# A minibinder on the active-site face of a thioredoxin

The binder covers the surface around the catalytic motif of a thioredoxin from Syntrophobacteraceae. A tryptophan and a histidine in the motif, charged side chains at its flanks and neighboring loops make up this patch. The binder, 90 residues long, meets it with its third helix and the loops on either side.

Target sequence: MLRSIVQDSFIIQCSQCGVKNRIPRSRAGEKAVCGKCRAPLHFTAAYPQHPVDADDRTFEAEVIRFAGPVLVLFWARWCGHCRVLLPLVDELSSEYSGRIKFIKVDLDKSPALASQYQVQSVPTMLVFKNGRLVNRLLGALPKDQIVQHLRALL

Starting binder: QRFLARLSDAQIERLARSPEFLREAREYLNEHRPPAEEDAFPESYDELPDEDFQDAIRWLLRSPSENHFNFPAGFLPAARDLGERVLAAQ

Folding the sequences together gives this model.
């Protein structure tokens, strides 16, 4: 599939008037105001402090339409390594708050996503940037290795 | 030993709901738990709630190959062989 017109930008909804504002990625870190009401736009509100649960219904909005880096953890309740990795992802979500969005997908509740991304084992981490899959990490990696991959995104 | 054909989705669902199949699958897994990778597997598969174990069984039996790391080597063909025997008895 060819994505010939994808824009590298953030979408930030104004808290004053509700209008959605598109901010080019190249202007990240600059102060921004709403184009309609000129209220300041708050960048850090776009990055949750904790991982967000997503599934077949919400993945498009939470990951594909998110402007910026996203780490997606596929996990399952029956997966022993996932029990070790889940608290680490919580910790990283706090540490990288404002810079990387973290998503958790329950494999057993998300069969379409598992099939679409060919997730055959858990844990599996998929790394997205501006809606594009840019890396796949298999198994329960140590924190240092995960951090190395995350820093390469920034 | 001959590699067995994949089970249908309907057969997988029947096995995931079969108390006989689930009991024997847990026994196999507990007997063959690899000591070197204890963090990869539960302490005992008897400790998983039935719903969690059923989901694990559905995932395993749908797998196209043994190239997954969530279960001990050899479990998939043993589970398929057990499944065919359980289905044939009904």
């Amino acid at each position: 599939m060819l994505r010939s017109i994808v824009q590298d930008s953030f979408i930030i909804q104004c808290s004053q008037c509700g209008v959605k504002n598109r901010i080019p990625r190249s202007r990240a870190g600059e102060k921004a105001v709403c184009g309609k009401c000129r209220a300041p736009l708050h960048f850090t509100a776009a990055y949750p402090q904790h991982p967000v649960d997503a599934d077949d219904r919400t993945f498009e909005a939470e990951v594909i339409r998110f402007a910026g880096p996203v780490l997606v953890l596929f996990w399952a309740r029956w997966c022993g390594h996932c029990r070790v990795l889940l608290p680490l992802v919580d910790e990283l979500s706090s540490e990288y708050s404002g810079r990387i969005k973290f998503i958790k997908v329950d494999l057993d509740k998300s069969p379409a996503l598992a099939s679409q991304y060919q997730v055959q084992s858990v844990p599996t981490m998929l790394v997205f940037k501006n809606g594009r899959l840019v890396n796949r990490l298999l198994g329960a990696l140590p924190k240092d290795q995960i951090v190395q991959h995350l820093r390469a995104l920034l | 030993q001959r590699f067995l054909a994949r089970l249908s989705d309907a057969q997988i669902e029947r096995l995931a709901r079969s108390p006989e199949f689930l009991r024997e699958a847990r026994e196999y897994l507990n007997e063959h738990r690899p000591p070197a990778e204890e963090d990869a597997f539960p302490e005992s598969y008897d400790e998983l709630p039935d719903e969690d174990f059923q989901d694990a069984i559905r995932w395993l039996l749908r797998s196209p190959s043994e190239n997954h790391f969530n279960f001990p080597a050899g479990f998939l063909p043993a589970a398929r062989d057990l499944g065919e025997r359980v289905l044939a008895a009904q």

All structures and changes in binding described here are computational predictions, not measurements. Each round alters the template, meaning the best design so far, and is compared with it. Residues discussed with numbers up to 71 are the binder's; those from 77 upward are the target's.

## Round 1: positions 56 and 69

Alanine 56 goes to threonine and phenylalanine 69 to leucine. Ala56, in the third helix, rests against the target's Trp78. Phe69, in the following loop, contacts Ser121, Val122 and Gly139 and makes a backbone hydrogen bond to Ser121.

The variant ranks far worse, and no reliable binding arrangement emerges. Losing the broad ring or placing a branched side chain in the helix could be responsible.

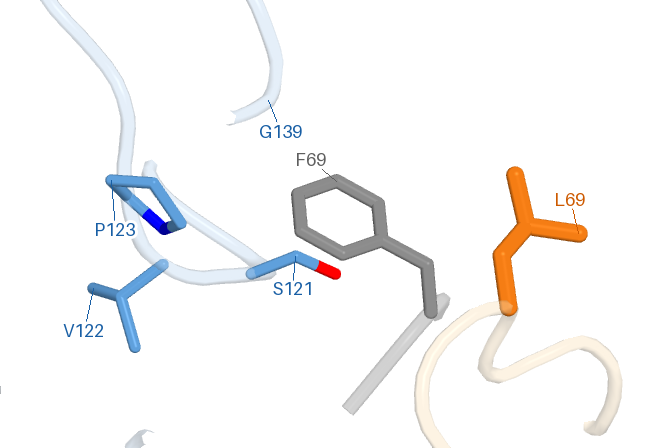
Phenylalanine 69 to leucine, overlaid on the earlier pose near Ser121, Val122 and Gly139, with the old side chain gray, the new one orange and target residues blue. Only one of the repeated predictions is pictured each time, with dashes for its possible hydrogen bonds; a bond that most other predictions lack is treated as absent in the text.

## Round 2: positions 40, 41 and 63

This round changes alanine 40 to valine, phenylalanine 41 to glycine and serine 63 to asparagine, all in loops. Ala40 touches the target's His81 and hydrogen-bonds to it through the backbone; the others make no lasting contact.

Predicted affinity is much lower. The binder cannot be placed with confidence, so contacts offer no explanation.

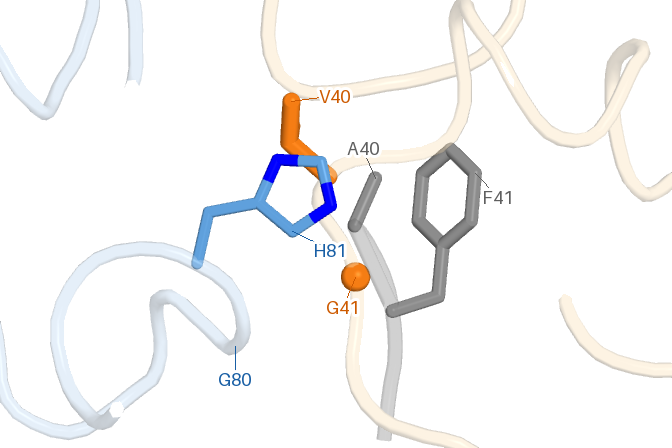
Alanine 40 to valine and phenylalanine 41 to glycine, with the target's Gly80 and His81.

## Round 3: positions 59, 63 and 66

Tryptophan 59 becomes phenylalanine, serine 63 asparagine and glutamate 66 glycine. From the helix, Trp59 reaches the target's Trp78, Leu107, Ala114, Val119 and Gln120. Neither loop residue engages the target consistently.

The trio outperforms the template in silico and replaces it. Phe59 keeps Trp78, Leu107 and Gln120 and adds Ser121, while Asn63 meets Gln120 and Gly66 grazes it. Phe69 loses its bond to Ser121, and Asn70 its packing against Ser121 and Val122. A smaller ring may seat better, although no substitution can be credited alone.

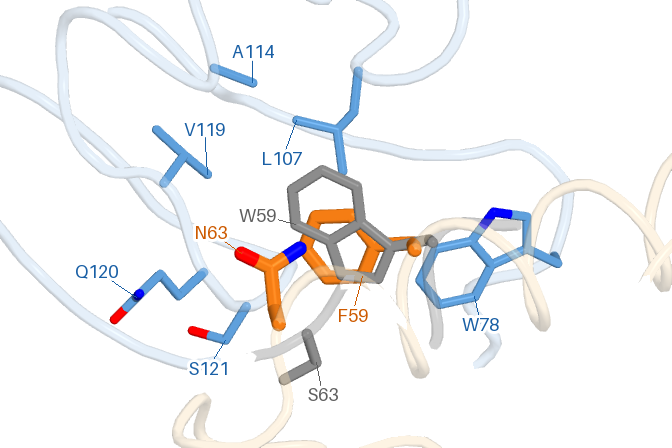
Tryptophan 59 to phenylalanine and serine 63 to asparagine, near the target's Trp78, Leu107 and Gln120.

## Round 4: positions 40 and 65

Next come alanine 40 to valine and serine 65 to glutamate. Ala40 now lies against the target's Gly80 and His81, and Ser65 brushes Gln120.

The pair is predicted to stabilize the complex and is carried forward. Val40 has the same partners, and Glu65 has no stable one. Valine's extra methyl groups may fill the space beside His81 better, but glutamate could contribute too.

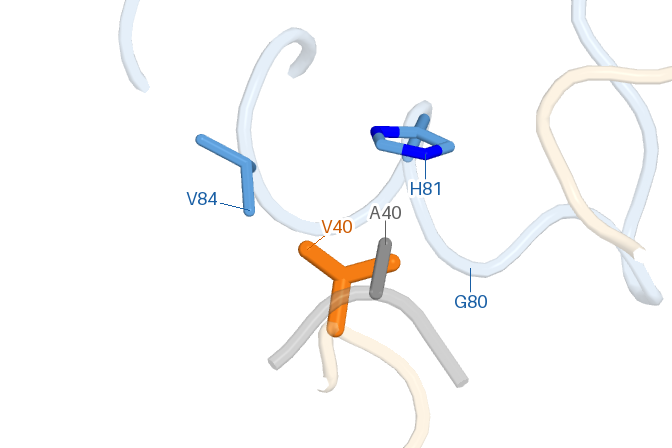
Alanine 40 to valine, beside the target's Gly80, His81 and Val84.

## Round 5: position 56

The substitution is alanine 56 to methionine, where the helix faces the target's Trp78.

Predicted affinity is about the same, and the template stays. Met56 also contacts Trp78, while Asn70 loses its hydrogen bond to the Gly80 backbone. There appears to be room for a flexible chain, but the added length finds no new partner.

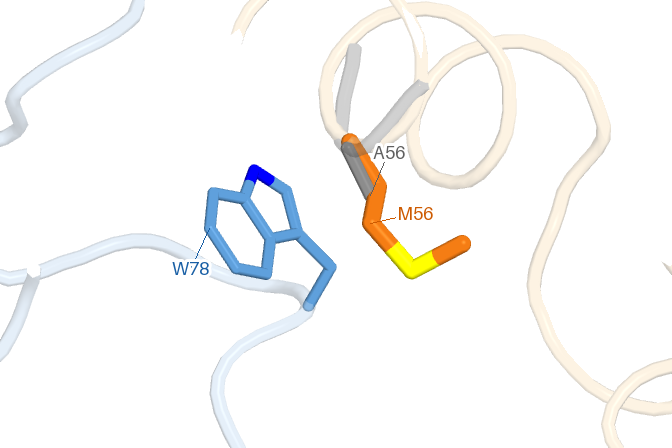
Alanine 56 to methionine, next to the target's Trp78.

## Round 6: position 41

Here phenylalanine 41, a loop residue with no regular target contact, changes to glutamate.

The variant ranks worse. Glu41 only skims the target's Arg83, forming no salt bridge, and the binder's Glu43 gains a hydrogen bond to the Gly80 backbone. These contacts do not account for the decline.

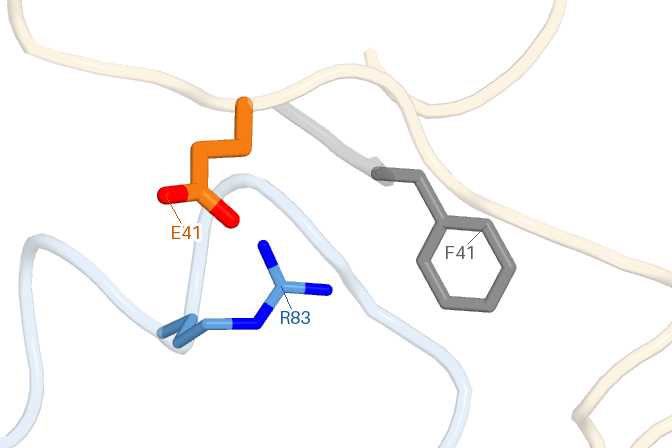
Phenylalanine 41 to glutamate near the target's Arg83, with the old binder overlaid on the new pose.

## Round 7: position 71

Phenylalanine 71 to tyrosine adds a hydroxyl to a loop ring that leans on the target's Trp78.

Predicted affinity is lower. Tyr71 has no persistent contact, and Phe69 parts from Ser121. The polar hydroxyl may be poorly accommodated here, shifting the loop.

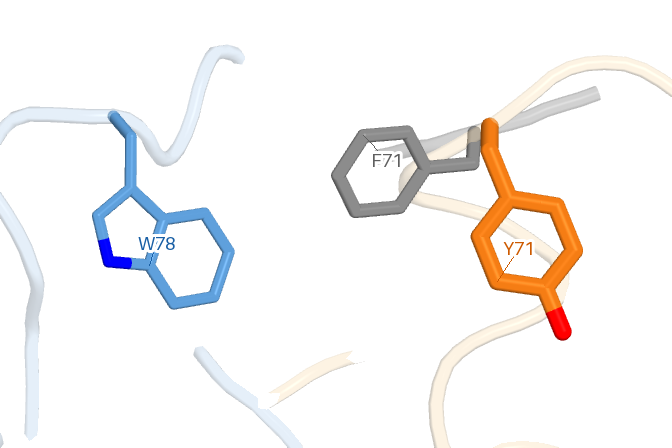
Phenylalanine 71 to tyrosine, with the target's Trp78.

## Round 8: positions 41, 66 and 70

Phenylalanine 41 goes to valine, glycine 66 to leucine and asparagine 70 to glutamine. Phe41 has no fixed partner and Gly66 grazes the target's Gln120. Asn70 sits against Cys79 and hydrogen-bonds to the backbone of Gly80, His81 and Val122.

The design underperforms badly in silico, with no trustworthy pose. Backbone hydrogen bonds demand precise reach, so glutamine's extra carbon is a plausible culprit, though the other substitutions may matter.

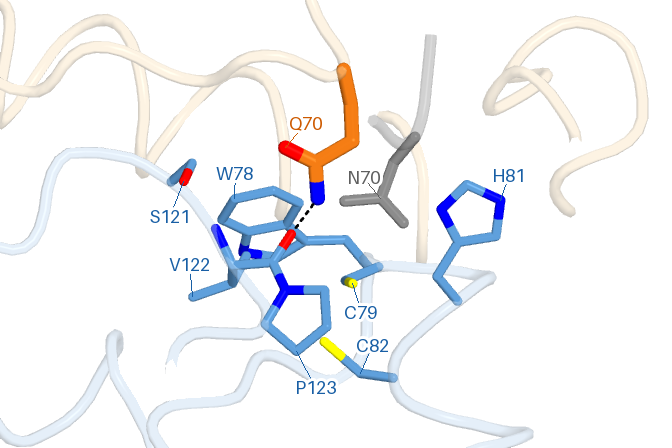
Asparagine 70 to glutamine, among the target's Cys79, His81 and Val122.

## Round 9: position 55

Aspartate 55 becomes asparagine. In the helix, Asp55 forms a salt bridge with the target's Arg77 and also lies against the similarly charged Asp108.

Predicted affinity is higher, and Asn55 joins the template. It keeps the Asp108 contact, but the salt bridge is gone. Because the amide has nearly the same shape without the charge, relief of repulsion probably outweighs the lost attraction.

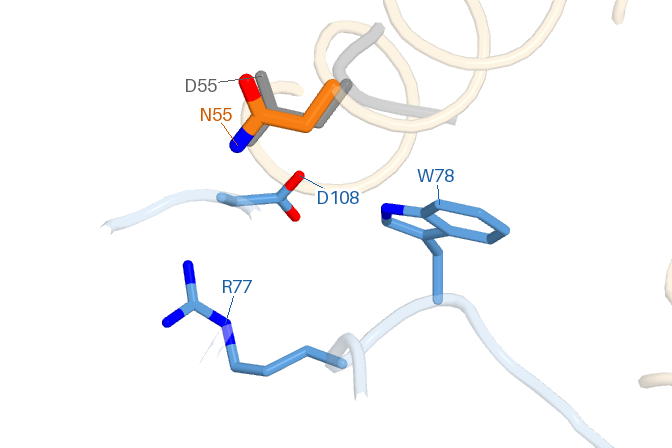
Aspartate 55 to asparagine, with the target's Arg77, Trp78 and Asp108.

## Round 10: positions 52, 66 and 69

The substitutions are aspartate 52 to lysine, glycine 66 to asparagine and phenylalanine 69 to leucine. Asp52, in the helix, makes a salt bridge with the target's Arg77, and Gly66 grazes Gln120. Phe69 now spans His81, Val122 and Gly139, with a backbone hydrogen bond to His81.

Together they are predicted to destabilize the complex greatly. Lys52 reaches Asp108 but puts positive charge near Arg77, Asn66 meets Ser121, and Leu69 retains only packing against His81. The binder's Glu43 and Asn67 gain contacts, while Val40, Leu48 and Asn55 lose some. Charge reversal and the smaller side chain at 69 are both suspects.

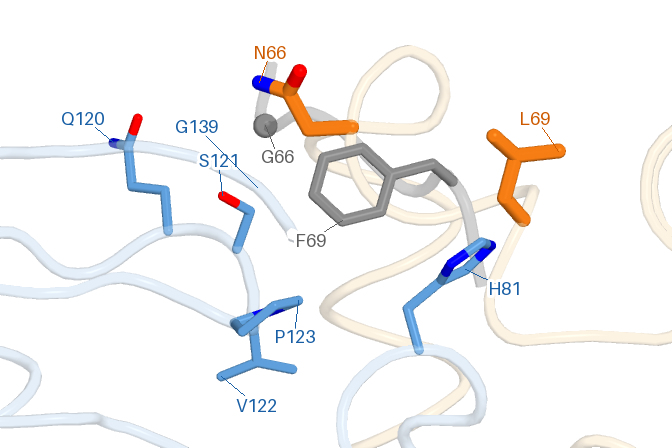
Phenylalanine 69 to leucine and glycine 66 to asparagine, near the target's His81, Ser121 and Val122.

## Round 11: positions 55 and 67

Asparagine 55 changes to leucine and asparagine 67 to serine. Asn55 adjoins the target's Asp108; Asn67, in the loop, lightly touches Gln120 and Ser121.

This version ranks far worse. Leu55 still meets Asp108, but Ser67 loses touch with the target. Phe69 no longer lies against His81, and Asn70 loses Cys79 and Gly80. Leucine cannot hydrogen-bond to a neighboring carboxylate, which may be costly, but serine could equally have unsettled the loop.

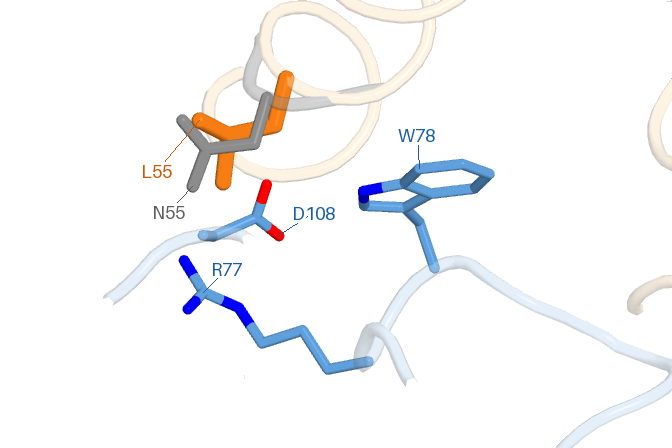
Asparagine 55 to leucine, with the target's Arg77, Trp78 and Asp108.

## Round 12: position 69

Phenylalanine 69 to tryptophan enlarges the ring that covers the target's His81, Val122 and Gly139.

The two designs rank about level, so phenylalanine stays. Trp69 preserves those contacts and the backbone bond to His81, adding Ser121 and Pro123. The site seems to accept either aromatic residue without rewarding extra coverage.

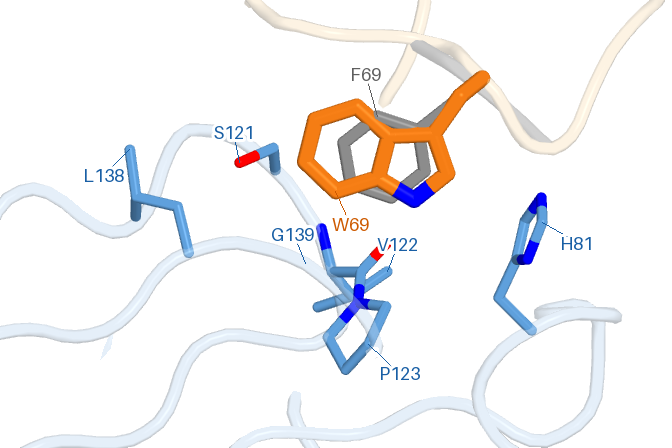
Phenylalanine 69 to tryptophan, among the target's His81, Val122, Pro123 and Gly139.

## Round 13: positions 39 and 70

Aspartate 39 becomes glutamate and asparagine 70 tyrosine. The loop residue Asp39 has a backbone hydrogen bond with the target's Arg83. Asn70 touches Cys79 and bonds to the backbone of Gly80, His81 and Val122.

The pair underperforms in silico. Glu39 disengages, and Tyr70 lies against Trp78, Cys79 and Gly80 without asparagine's hydrogen bonds. Phe69 loses its bond to His81, and Phe71 leaves Trp78. Bulk probably substitutes poorly for a short polar group, though position 39 may share the cost.

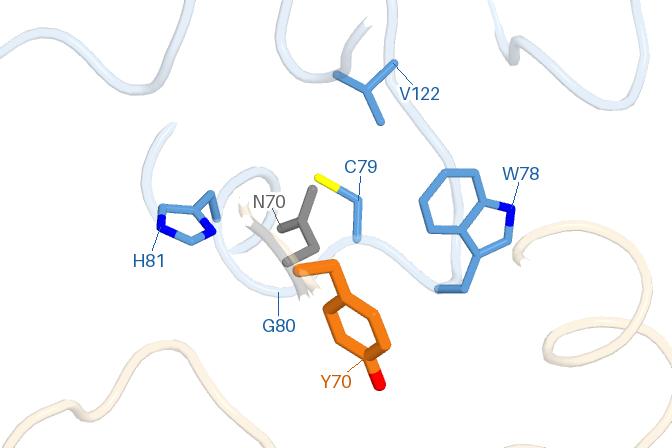
Asparagine 70 to tyrosine, beside the target's Trp78, Cys79 and Gly80.

## Round 14: positions 40, 56 and 67

Valine 40 goes to aspartate, alanine 56 to tyrosine and asparagine 67 to glutamine. Val40 contacts the target's His81 and makes a backbone hydrogen bond to Arg83. Ala56 faces Trp78, and Asn67 brushes Gln120 and Ser121.

Predicted affinity falls sharply. Asp40 holds no contact, Tyr56 stays against Trp78, and Gln67 just reaches Ser121. Asn70 loses Cys79, Gly80 and His81. A charge at a nonpolar contact, or a rigid ring wedged against Trp78, might displace the binder.

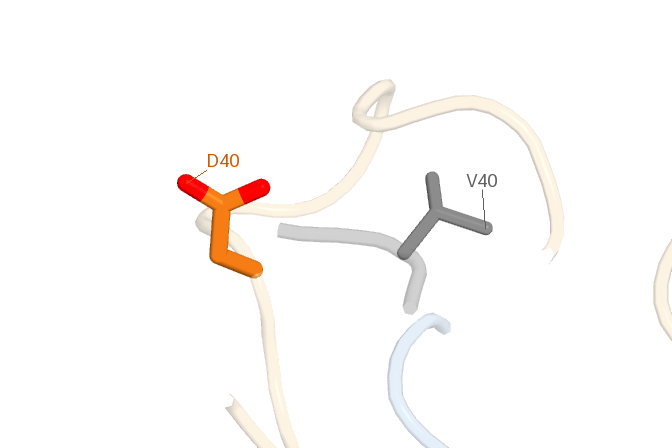
Valine 40 to aspartate, with the old binder overlaid on the new pose and no target residue near enough to draw.

## Round 15: position 71

Phenylalanine 71, the loop ring against the target's Trp78, changes to aspartate.

The substitution is predicted to destabilize the complex strongly. Asp71 finds no partner, Phe69 loses His81 and Asn70 leaves Cys79. Asn70 instead engages Gln120 and Ser121, and Phe59 gains Val122. As with tyrosine, polarity at 71 seems to disturb the loop, and a full charge more severely.

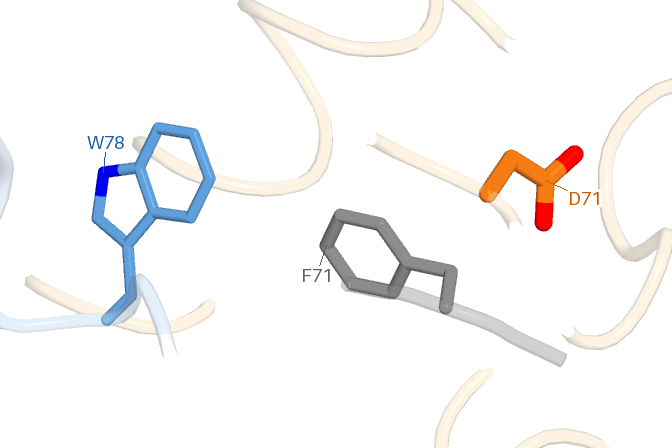
Phenylalanine 71 to aspartate, with the target's Trp78.

## Round 16: positions 70 and 71

This round combines asparagine 70 to aspartate with phenylalanine 71 to leucine. Asn70 touches the target's Cys79 and bonds to the Gly80, His81 and Val122 backbone, while Phe71 leans on Trp78.

Predicted affinity is essentially unchanged, and the template is kept. Asp70 loses Cys79 and Val122 but nestles against Gly80 and His81, keeping those backbone bonds and adding one to the histidine side chain. Leu71 leaves Trp78, Phe69 loses His81, and Phe41 gains Gly80. Aspartate's similar reach and leucine's nonpolar character may make both tolerable, or a gain may offset a loss.

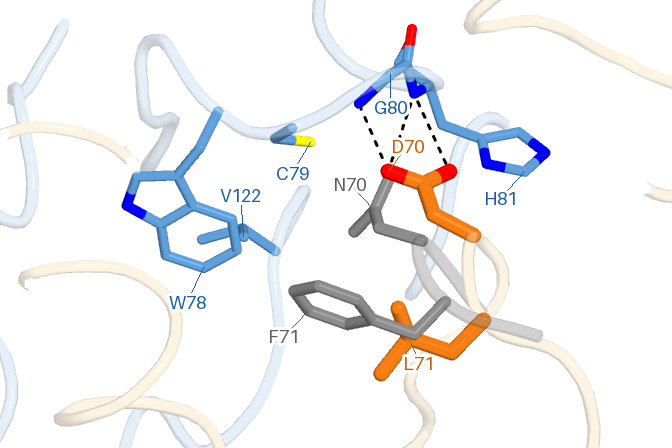
Asparagine 70 to aspartate and phenylalanine 71 to leucine, near the target's Trp78, Gly80 and His81.

## Round 17: position 41

Phenylalanine 41, which has no consistent target contact in the template, becomes glycine.

The variant ranks better and becomes the template. Gly41 makes only glancing contact with the target's Arg83, too little to explain the gain. Glycine may let the loop settle in a way that phenylalanine and glutamate do not. Notably, every substitution from round 2 is now in the template, which suggests that their effects depend on the surrounding sequence.

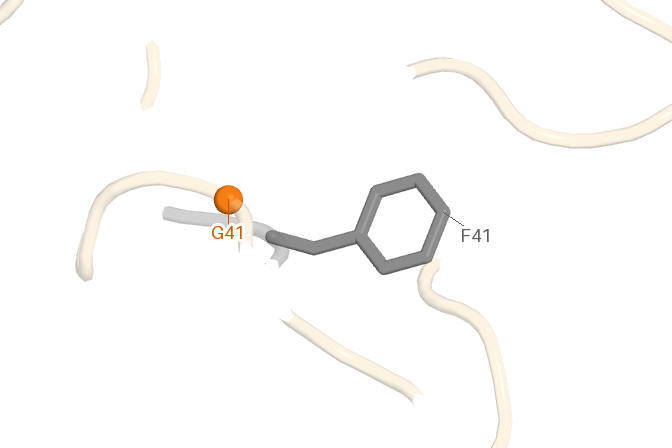
Phenylalanine 41 to glycine, with no target residue near enough to draw.

## What this target wants from a binder

The best design comes from round 17. It ranks far better than the start, has a confidently predicted interface, and carries Val40, Gly41, Asn55, Phe59, Asn63, Glu65 and Gly66.

Final binder: QRFLARLSDAQIERLARSPEFLREAREYLNEHRPPAEEDVGPESYDELPDEDFQNAIRFLLRNPEGNHFNFPAGFLPAARDLGERVLAAQ

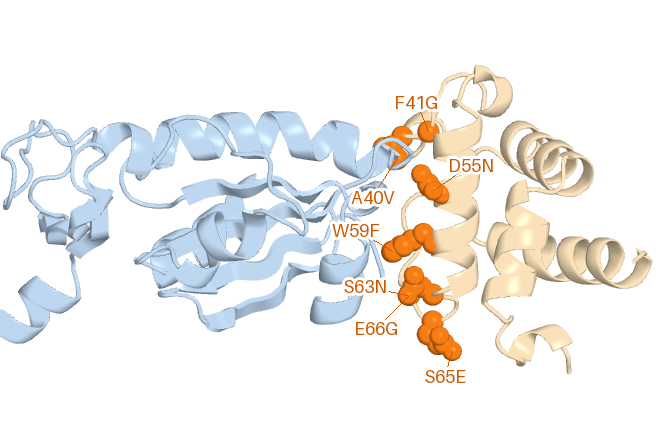
The final complex, with the target pale blue, the binder pale orange and side chains that differ from the start as orange spheres.

The predictions favor nonpolar side chains around the target's Trp78, supplied by Leu48, Ala56, Phe59 and Phe71. Phe59 extends to Leu107 and the stretch from Val119 to Ser121, with Asn63 alongside at Gln120. Position 69 suits an aromatic ring across His81, Val122 and Gly139. Position 70 suits a short polar side chain that bonds to the Gly80 and His81 backbone. Valine at 40 covers those same target residues, with glycine preferred at 41. At the charged flank, the favored arrangement is aspartate at 52 facing Arg77 and neutral asparagine at 55 beside Asp108.

The predictions argue against negative charge at 55, glutamate at 41, and polar or charged groups at 71. With less certainty, since these come only in combinations, they also disfavor lysine at 52, aspartate at 40, leucine at 55 or 69, and longer side chains at 70.